Designing a minibinder against a Rhodanobacteraceae hydroxymyristoyl-ACP dehydratase

Target sequence: MNPVHAFTIDAGHPAFAGHFPGHPIAPGVLLLQHVADALRAVAGERMTGVPEAKFIQPLLPGESASVTLAGGEGRWKFTVARGSDVLVRGSVTGSAA

Starting binder, 63 residues: MIKIEYFDINFKGLIYKVKLKFDGEDYIPTILFPETGKTFAVPDSDKEEAIEGIKQLVELLNQ

Backbone model:
């Protein structure tokens, strides 16, 4: 239903070197940054809180993912997915920017 | 094996109290945001990354 916000975290992103050497995965806060970007792009809202976030699978260097938002008017459910694989799901709150 | 620590984050003059729980696998930070009244976690298996992650989330939510 809602627009999909696609993104890729470049394999050279500095977070991977420290998280973790030899086994790089994207830190959860980077995925939430993309959720915040998607909320601004889709609805013009600033993300003001994350009441629930469940991290299910990691996103690896260079992989592409997408954010889907459902809801409205400051109350949104989100999913971060790599294809059909859910990586993160939860809810966010927003306010008009 | 379960450990609980507390620390504060000071961001632009606001104090955020963080509870950091280790459940044997992940460090799970929880914070109550003064404005929204909400608690959330950004878990990580590395302690320093969990602490940095919740600091970055506070910054993100105050943009």
């Amino acid at each position: 239903m809602n627009p999909v916000h696609a993104f890729t975290i470049d394999a050279g992103h500095p977070a991977f070197a420290g998280h973790f050497p030899g086994h790089p995965i994207a830190p959860g806060v980077l995925l939430l940054q993309h959720v915040a970007d998607a909320l601004r792009a889709v609805a013009g809202e600033r993300m003001t809180g994350v009441p629930e976030a469940k991290f299910i699978q990691p996103l690896l260097p260079g992989e592409s993912a997408s954010v889907t938002l459902a809801g409205g008017e400051g109350r949104w459910k989100f999913t971060v997915a790599r294809g059909s694989d859910v990586l993160v799901r939860g809810s966010v709150t927003g306010s008009a920017a | 094996m379960i450990k609980i620590e507390y620390f504060d984050i000071n961001f632009k003059g606001l104090i955020y109290k963080v509870k950091l729980k280790f459940d044997g696998e992940d460090y799970i930070p929880t914070i109550l945001f003064p404005e929204t009244g909400k608690t959330f976690a950004v878990p990580d298996s590395d302690k320093e990354e969990a602490i940095e992650g919740i600091k970055q989330l506070v910054e993100l939510l105050n943009q």

The site on the target, a hydroxymyristoyl-ACP dehydratase, included a mostly strand-like stretch from R46 to F55, interrupted by loop residues V50 and P51. Helical residues G28, V29, L32 and Q33 and loop residues H19, F20, I25, A26 and P27 completed it.

All structures and outcomes here were predicted by computation, and none was measured in an experiment. The starting binder could not be placed reliably on the target. Each round made substitutions in the best binder so far, called the incumbent, and was judged against it.

1. Following T to N at position 36 and L to Y at position 61, predicted affinity fell relative to the starting binder. Position 36 lay in a binder loop and position 61 in its helix. Neither design had a dependable binding geometry, so contacts could not explain the difference. The starting binder remained the incumbent.

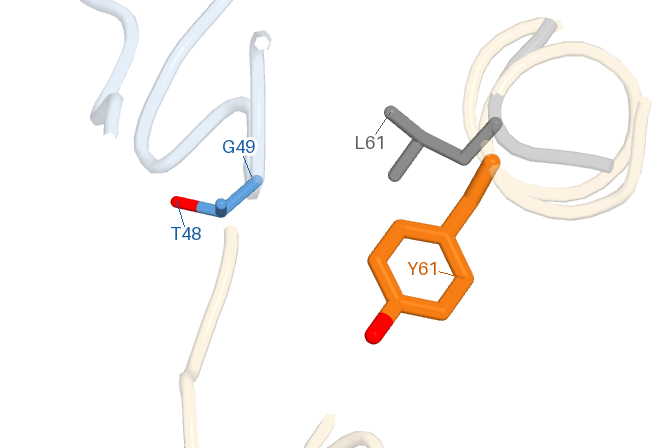
L to Y at position 61 near target T48 and G49, with the old binder laid onto the new pose, the old side chain gray, the new one orange and target residues blue. Only one of the repeated predictions is pictured each time, with dashes for its possible hydrogen bonds; the text goes by what most predictions agree on, which may be fewer bonds.

2. A binder with A to K at position 41 and P to I at position 43 was expected to come out far ahead of the incumbent. Its fourth strand now paired with the target: K41 made backbone hydrogen bonds with target V50, P51 and A53, and I43 with target A53 and F55. The lysine also lay against target E52 and formed a salt bridge with it, while the isoleucine rested on target E52 and K54. Proline lacks an amide hydrogen, so its removal plausibly allowed the pairing, though the two effects were not separated. Both substitutions were carried forward.

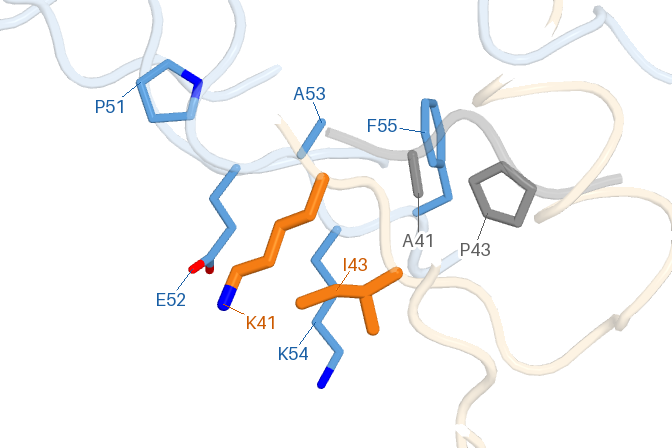
A to K at position 41 and P to I at position 43, beside target P51 through F55.

3. With K to F at position 41 and I to D at position 43 in place, the binder was predicted to bind far worse. It no longer settled into a defined position. Phenylalanine removed the charge that had complemented target E52, and aspartate would have brought a negative charge near it; either could have contributed.

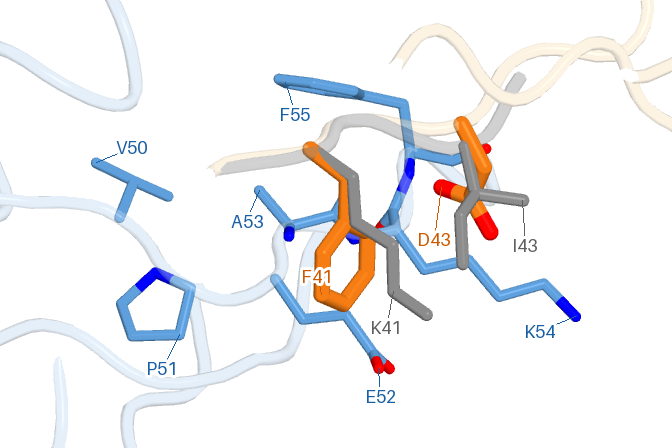
K to F at position 41 and I to D at position 43, overlaid on the earlier pose beside target V50 through F55.

4. Modelling F to Q at position 40 and E to L at position 49 appeared to leave binding about the same. Binder F40 had covered target G49, V50 and P51, whereas glutamine hydrogen-bonded to the V50 backbone. In the binder helix, L49 kept contact with target F20 and exchanged a hydrogen bond to H19 for contact with I25, while the binder's own E52 took over at target H19. The salt bridge from binder K41 disappeared, so it was evidently not indispensable. The incumbent stayed.

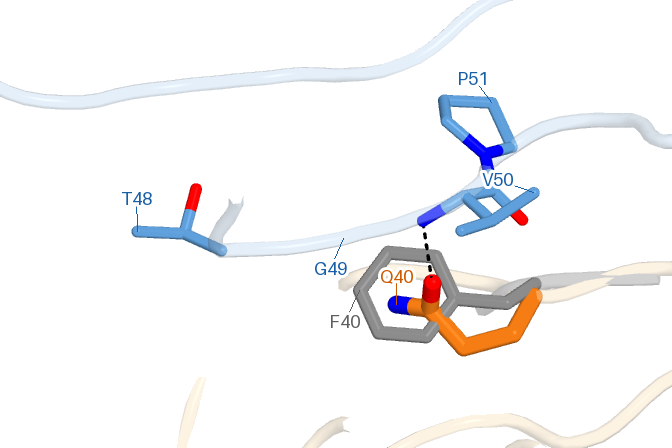
F to Q at position 40, beside target T48, G49, V50 and P51.

5. Changing F to N at position 40 and V to L at position 42 did not appreciably alter computed affinity. Asparagine touched target V50 and hydrogen-bonded to its backbone, while leucine reached target L32 as well as F55, which valine already contacted. These gains may have offset the loss of the aromatic ring, the K41 salt bridge and the contact of binder L57 with target V50. Neither substitution was adopted in this round.

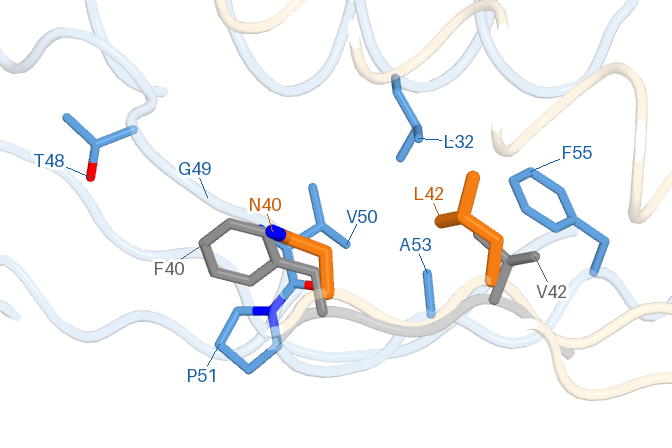
F to N at position 40 and V to L at position 42, with target L32, V50 and F55 among the neighbours.

6. After I to A at position 43 and Q to Y at position 56, predicted affinity dropped sharply below the incumbent's. Alanine kept the backbone bonds and touched target K54, but no longer reached target E52. In the helix, tyrosine retained contact with target V29 and added a hydrogen bond to Q33, yet binder L60 lost both of those partners. The K41 salt bridge also went. Thinner packing in either region could have been responsible.

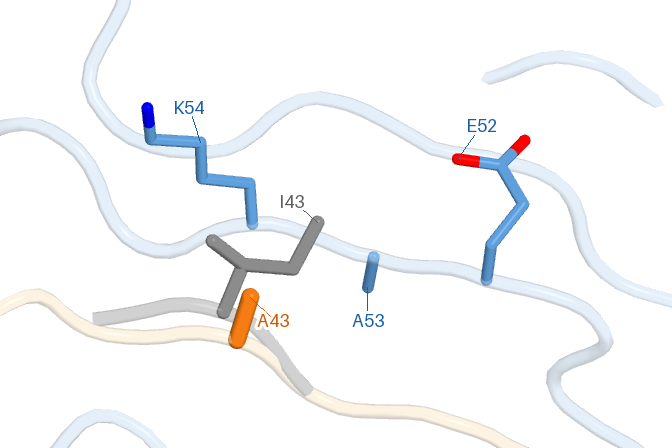
I to A at position 43, beside target E52, A53 and K54.

7. If tested, F to E at position 40 with K to S at position 41 was expected to finish far behind the incumbent. Glutamate touched target G49 and V50 and bonded to the V50 backbone, but missed P51. Serine preserved the strand pairing while giving up both packing and charge attraction with target E52. Since other polar residues had been tolerated at position 40, the short serine was the likelier cause, although the added negative charge may have mattered.

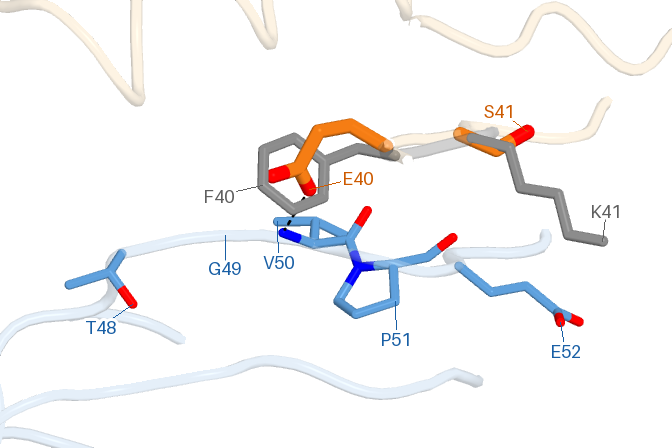
F to E at position 40 and K to S at position 41, beside target T48 through E52.

8. Carrying L to K at position 32 and K to E at position 41, the binder was modelled as binding far worse. Binder position 32, in the third strand, had no lasting target contact before or after. E41 kept the backbone bonds and still lay against target E52, but now set one acid beside another, making repulsion a reasonable explanation. Binder L60 also lost target Q33.

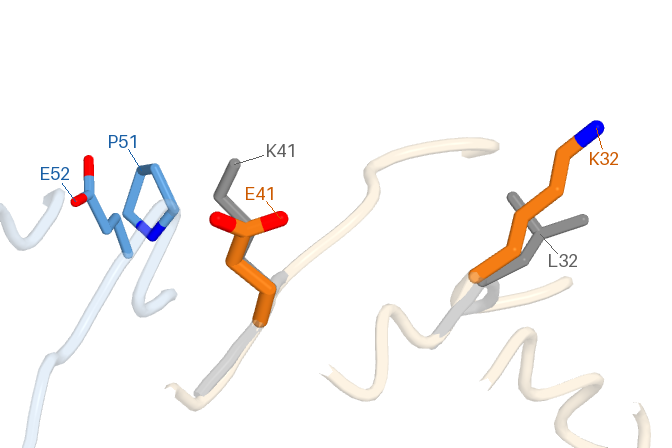
K to E at position 41 and L to K at position 32, with target P51 and E52.

9. The model of D to T at position 26 and L to A at position 61 indicated greatly impaired binding, with no trustworthy placement. In the incumbent, loop residue D26 had formed a salt bridge with target K54, and L61 had rested on target M47, T48 and G49. Threonine carried no charge and alanine was probably too small to cover that surface, so two separate supports may have gone together.

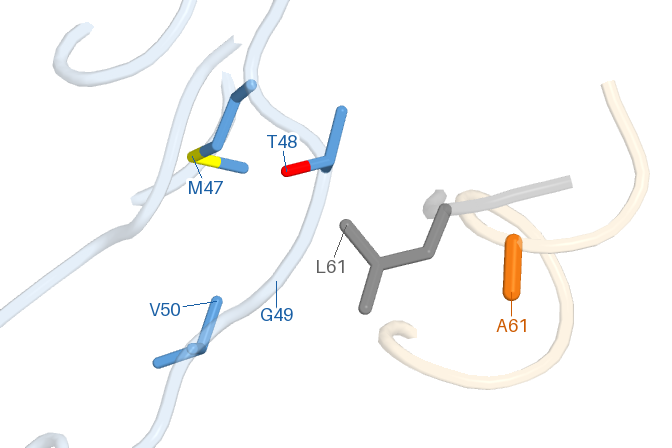
L to A at position 61, overlaid on the earlier pose beside target M47 through V50.

10. Substituting K to M at position 41 and I to R at position 43 greatly decreased predicted affinity. Methionine still lay against target E52, but without the salt bridge or the backbone bond to target P51. Arginine kept its backbone bonds, lost contact with target E52 and brought a positive charge close to target K54. Binder F40 also lost target P51, and L61 lost target T48. Poorer charge matching and looser packing were both plausible causes.

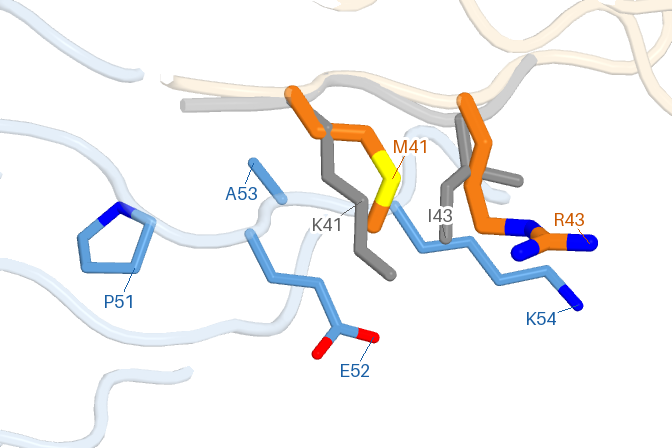
K to M at position 41 and I to R at position 43, beside target P51 through K54.

11. Following K to L at position 41 and E to K at position 49, computed affinity fell far below the incumbent's, and no clear binding arrangement emerged. Leucine could not complement the charge of target E52. Lysine reversed the charge of a residue that had hydrogen-bonded to target H19 and touched F20, so either substitution might have hurt.

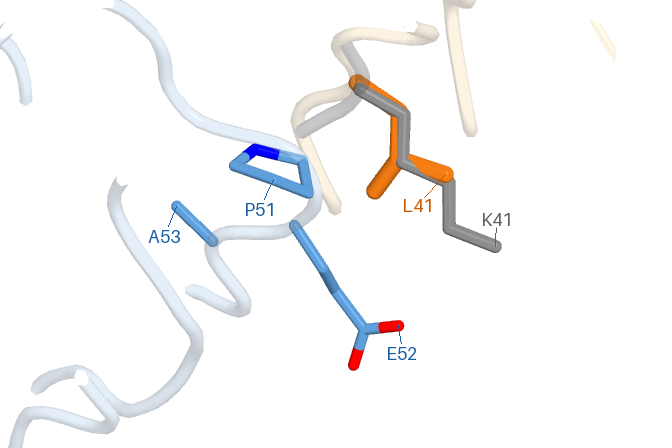
K to L at position 41, overlaid on the earlier pose beside target P51, E52 and A53.

12. A variant with K to A at position 41 and E to K at position 49 was expected to trail the incumbent by a wide margin. It could not be positioned with confidence, although I43 was still present. Alanine offered little to target E52, but because this round and the previous one shared K49, position 41 could not take the blame alone.

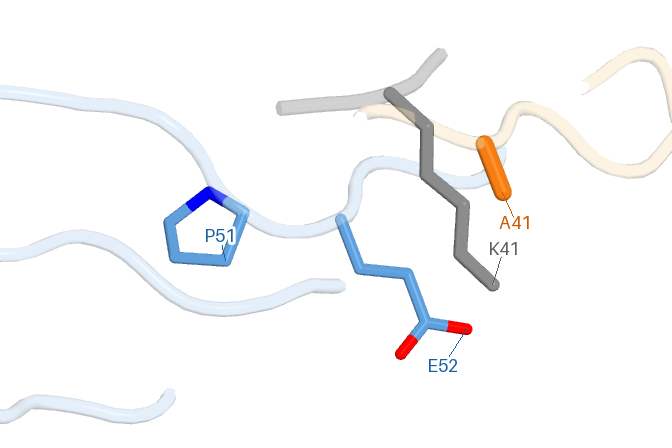
K to A at position 41, beside target P51 and E52.

13. With K to R at position 41 and D to E at position 44, the binder was predicted to bind worse. Both substitutions conserved charge. Arginine retained the backbone bonds, along with the packing and salt bridge at target E52, and glutamate touched target F55 as aspartate had. Only the contact of binder F40 with target P51 was lost, so the contacts explained little of the decline.

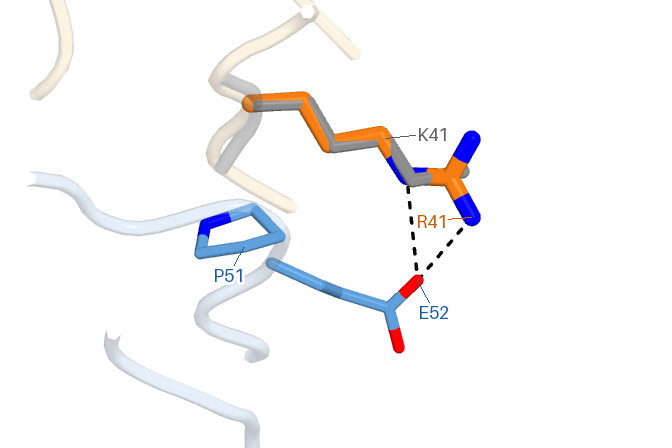
K to R at position 41, beside target P51 and E52.

14. When V to A at position 42 and Q to N at position 63 were modelled, binding appeared severely weakened. Valine had sat against target F55, whereas alanine only grazed A53 and F55. The binder's terminal residue lost a marginal contact with target Q33. Elsewhere, binder L61 gained target V50, but F40 lost target P51, L60 lost target Q33 and the K41 salt bridge broke. Too little bulk at position 42 seemed the likelier cause.

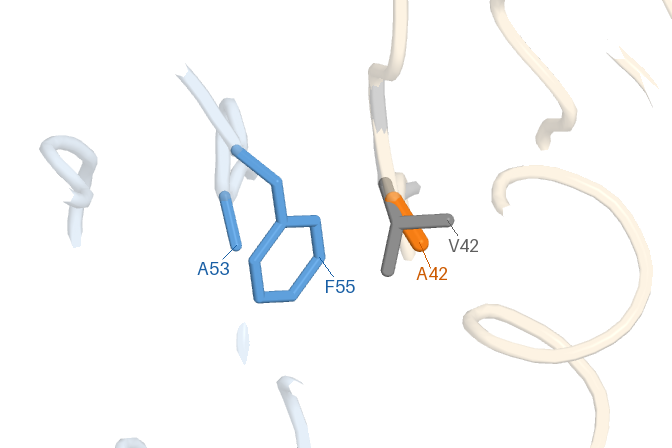
V to A at position 42, beside target A53 and F55.

15. Changing I to A at position 43 and Q to Y at position 63 strongly reduced the binder's expected affinity. Its placement became uncertain, leaving no new contacts to inspect. Glutamine had only brushed target Q33, while isoleucine had rested on target E52 and K54. As in round 6, the smaller side chain at position 43 was a reasonable suspect.

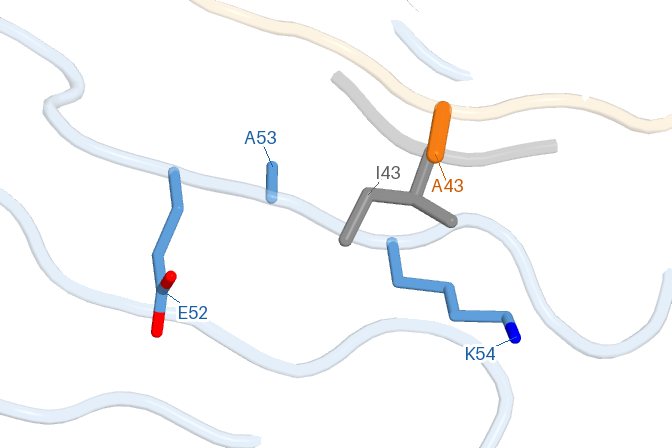
I to A at position 43, with target E52, A53 and K54.

16. After I to Y at position 43 and D to W at position 44, predicted affinity decreased steeply against the incumbent. No reliable complex was obtained. The original residues had met target E52 through F55, and adjacent large aromatic side chains may have been hard to accommodate along that paired strand.

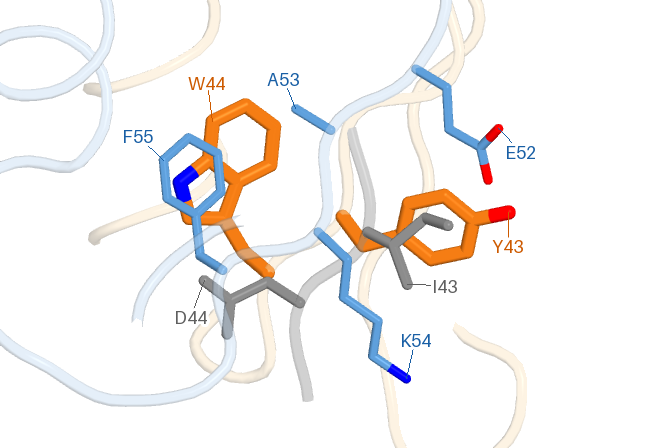
I to Y at position 43 and D to W at position 44, beside target E52 through F55.

17. In a test, I to A at position 43 with E to L at position 49 was expected to land far behind the incumbent. Alanine kept its backbone bonds and target K54 but lost target E52, while leucine met target F20 and I25 and gave up H19. Binder K41 lost its salt bridge and its backbone bond to target V50, and L61 lost target T48. Because L49 had been tolerated in round 4, the evidence pointed toward the alanine.

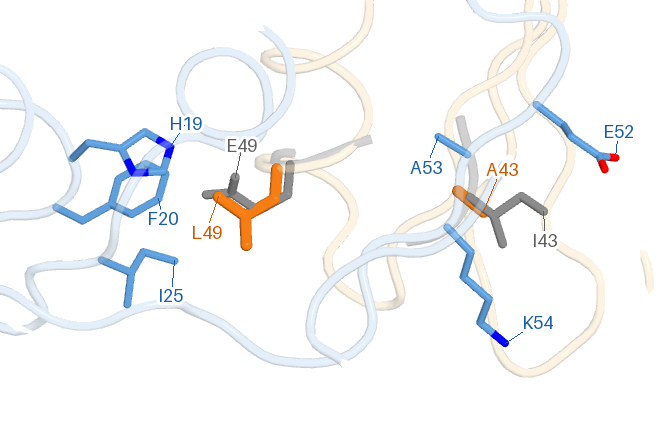
I to A at position 43 and E to L at position 49, with target H19, F20, I25 and E52 through K54.

18. With V to L at position 42 and D to M at position 44 in place, the binder was predicted to bind better. Leucine lightly touched target L32, V50, A53 and F55, where valine had sat against F55, and methionine replaced aspartate against that same ring. A flexible, nonpolar side chain plausibly suited it better than a carboxylate. The gain came despite loss of the salt bridge between binder D26 and target K54. L42 had appeared with a different partner in round 5, so neither substitution could be credited alone. Both were carried forward.

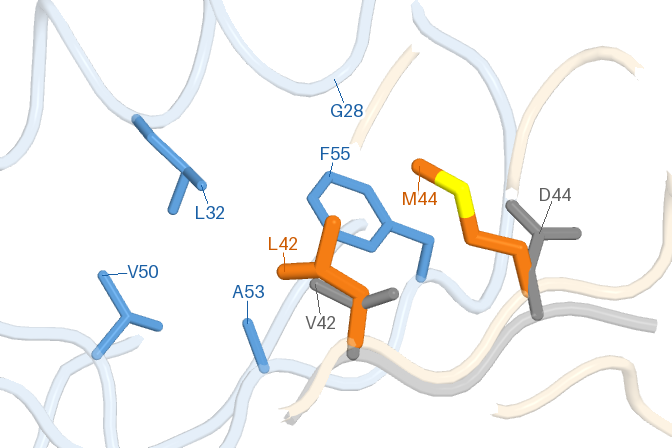
V to L at position 42 and D to M at position 44, with target G28, L32, V50, A53 and F55.

The best design overall combined the substitutions of rounds 2 and 18: MIKIEYFDINFKGLIYKVKLKFDGEDYIPTILFPETGKTFKLIMSDKEEAIEGIKQLVELLNQ

With K41, L42, I43 and M44, it had a confidently modelled interface and was predicted to bind far better than the starting binder.

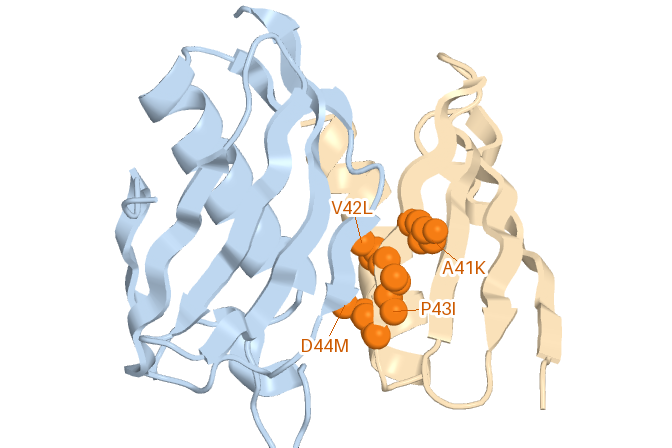
The whole final complex, with the target pale blue, the binder pale orange and side chains that differ from the start as orange spheres.

The predictions favored a binder strand paired through its backbone with target V50, P51, A53 and F55. On that strand they preferred lysine at position 41, facing target E52, and isoleucine at 43, spanning target E52 and K54. Near target F55 they favored valine or leucine at 42, with leucine at 42 and methionine at 44 the best combination tried. Position 40 was more forgiving: phenylalanine covered target G49 through P51, but variants with an amide side chain bonded to the target backbone fared similarly.

The binder helix supplied the rest of the interface. Its leucines at 57, 60 and 61 provided nonpolar bulk against target V29, L32, Q33 and M47 through V50. Binder Q56 met target V29, while binder E48 and E49 met target F20 and H19, respectively.

The predictions argued against acidic, small or uncharged residues at position 41, and even the arginine variant fell short. They also disfavored variants with proline, alanine, tyrosine or a charged residue at 43, alanine at 42 or 61, tryptophan at 44, or lysine at 49. Because substitutions always came in pairs, these preferences remained inferences, best supported at positions 41 and 43.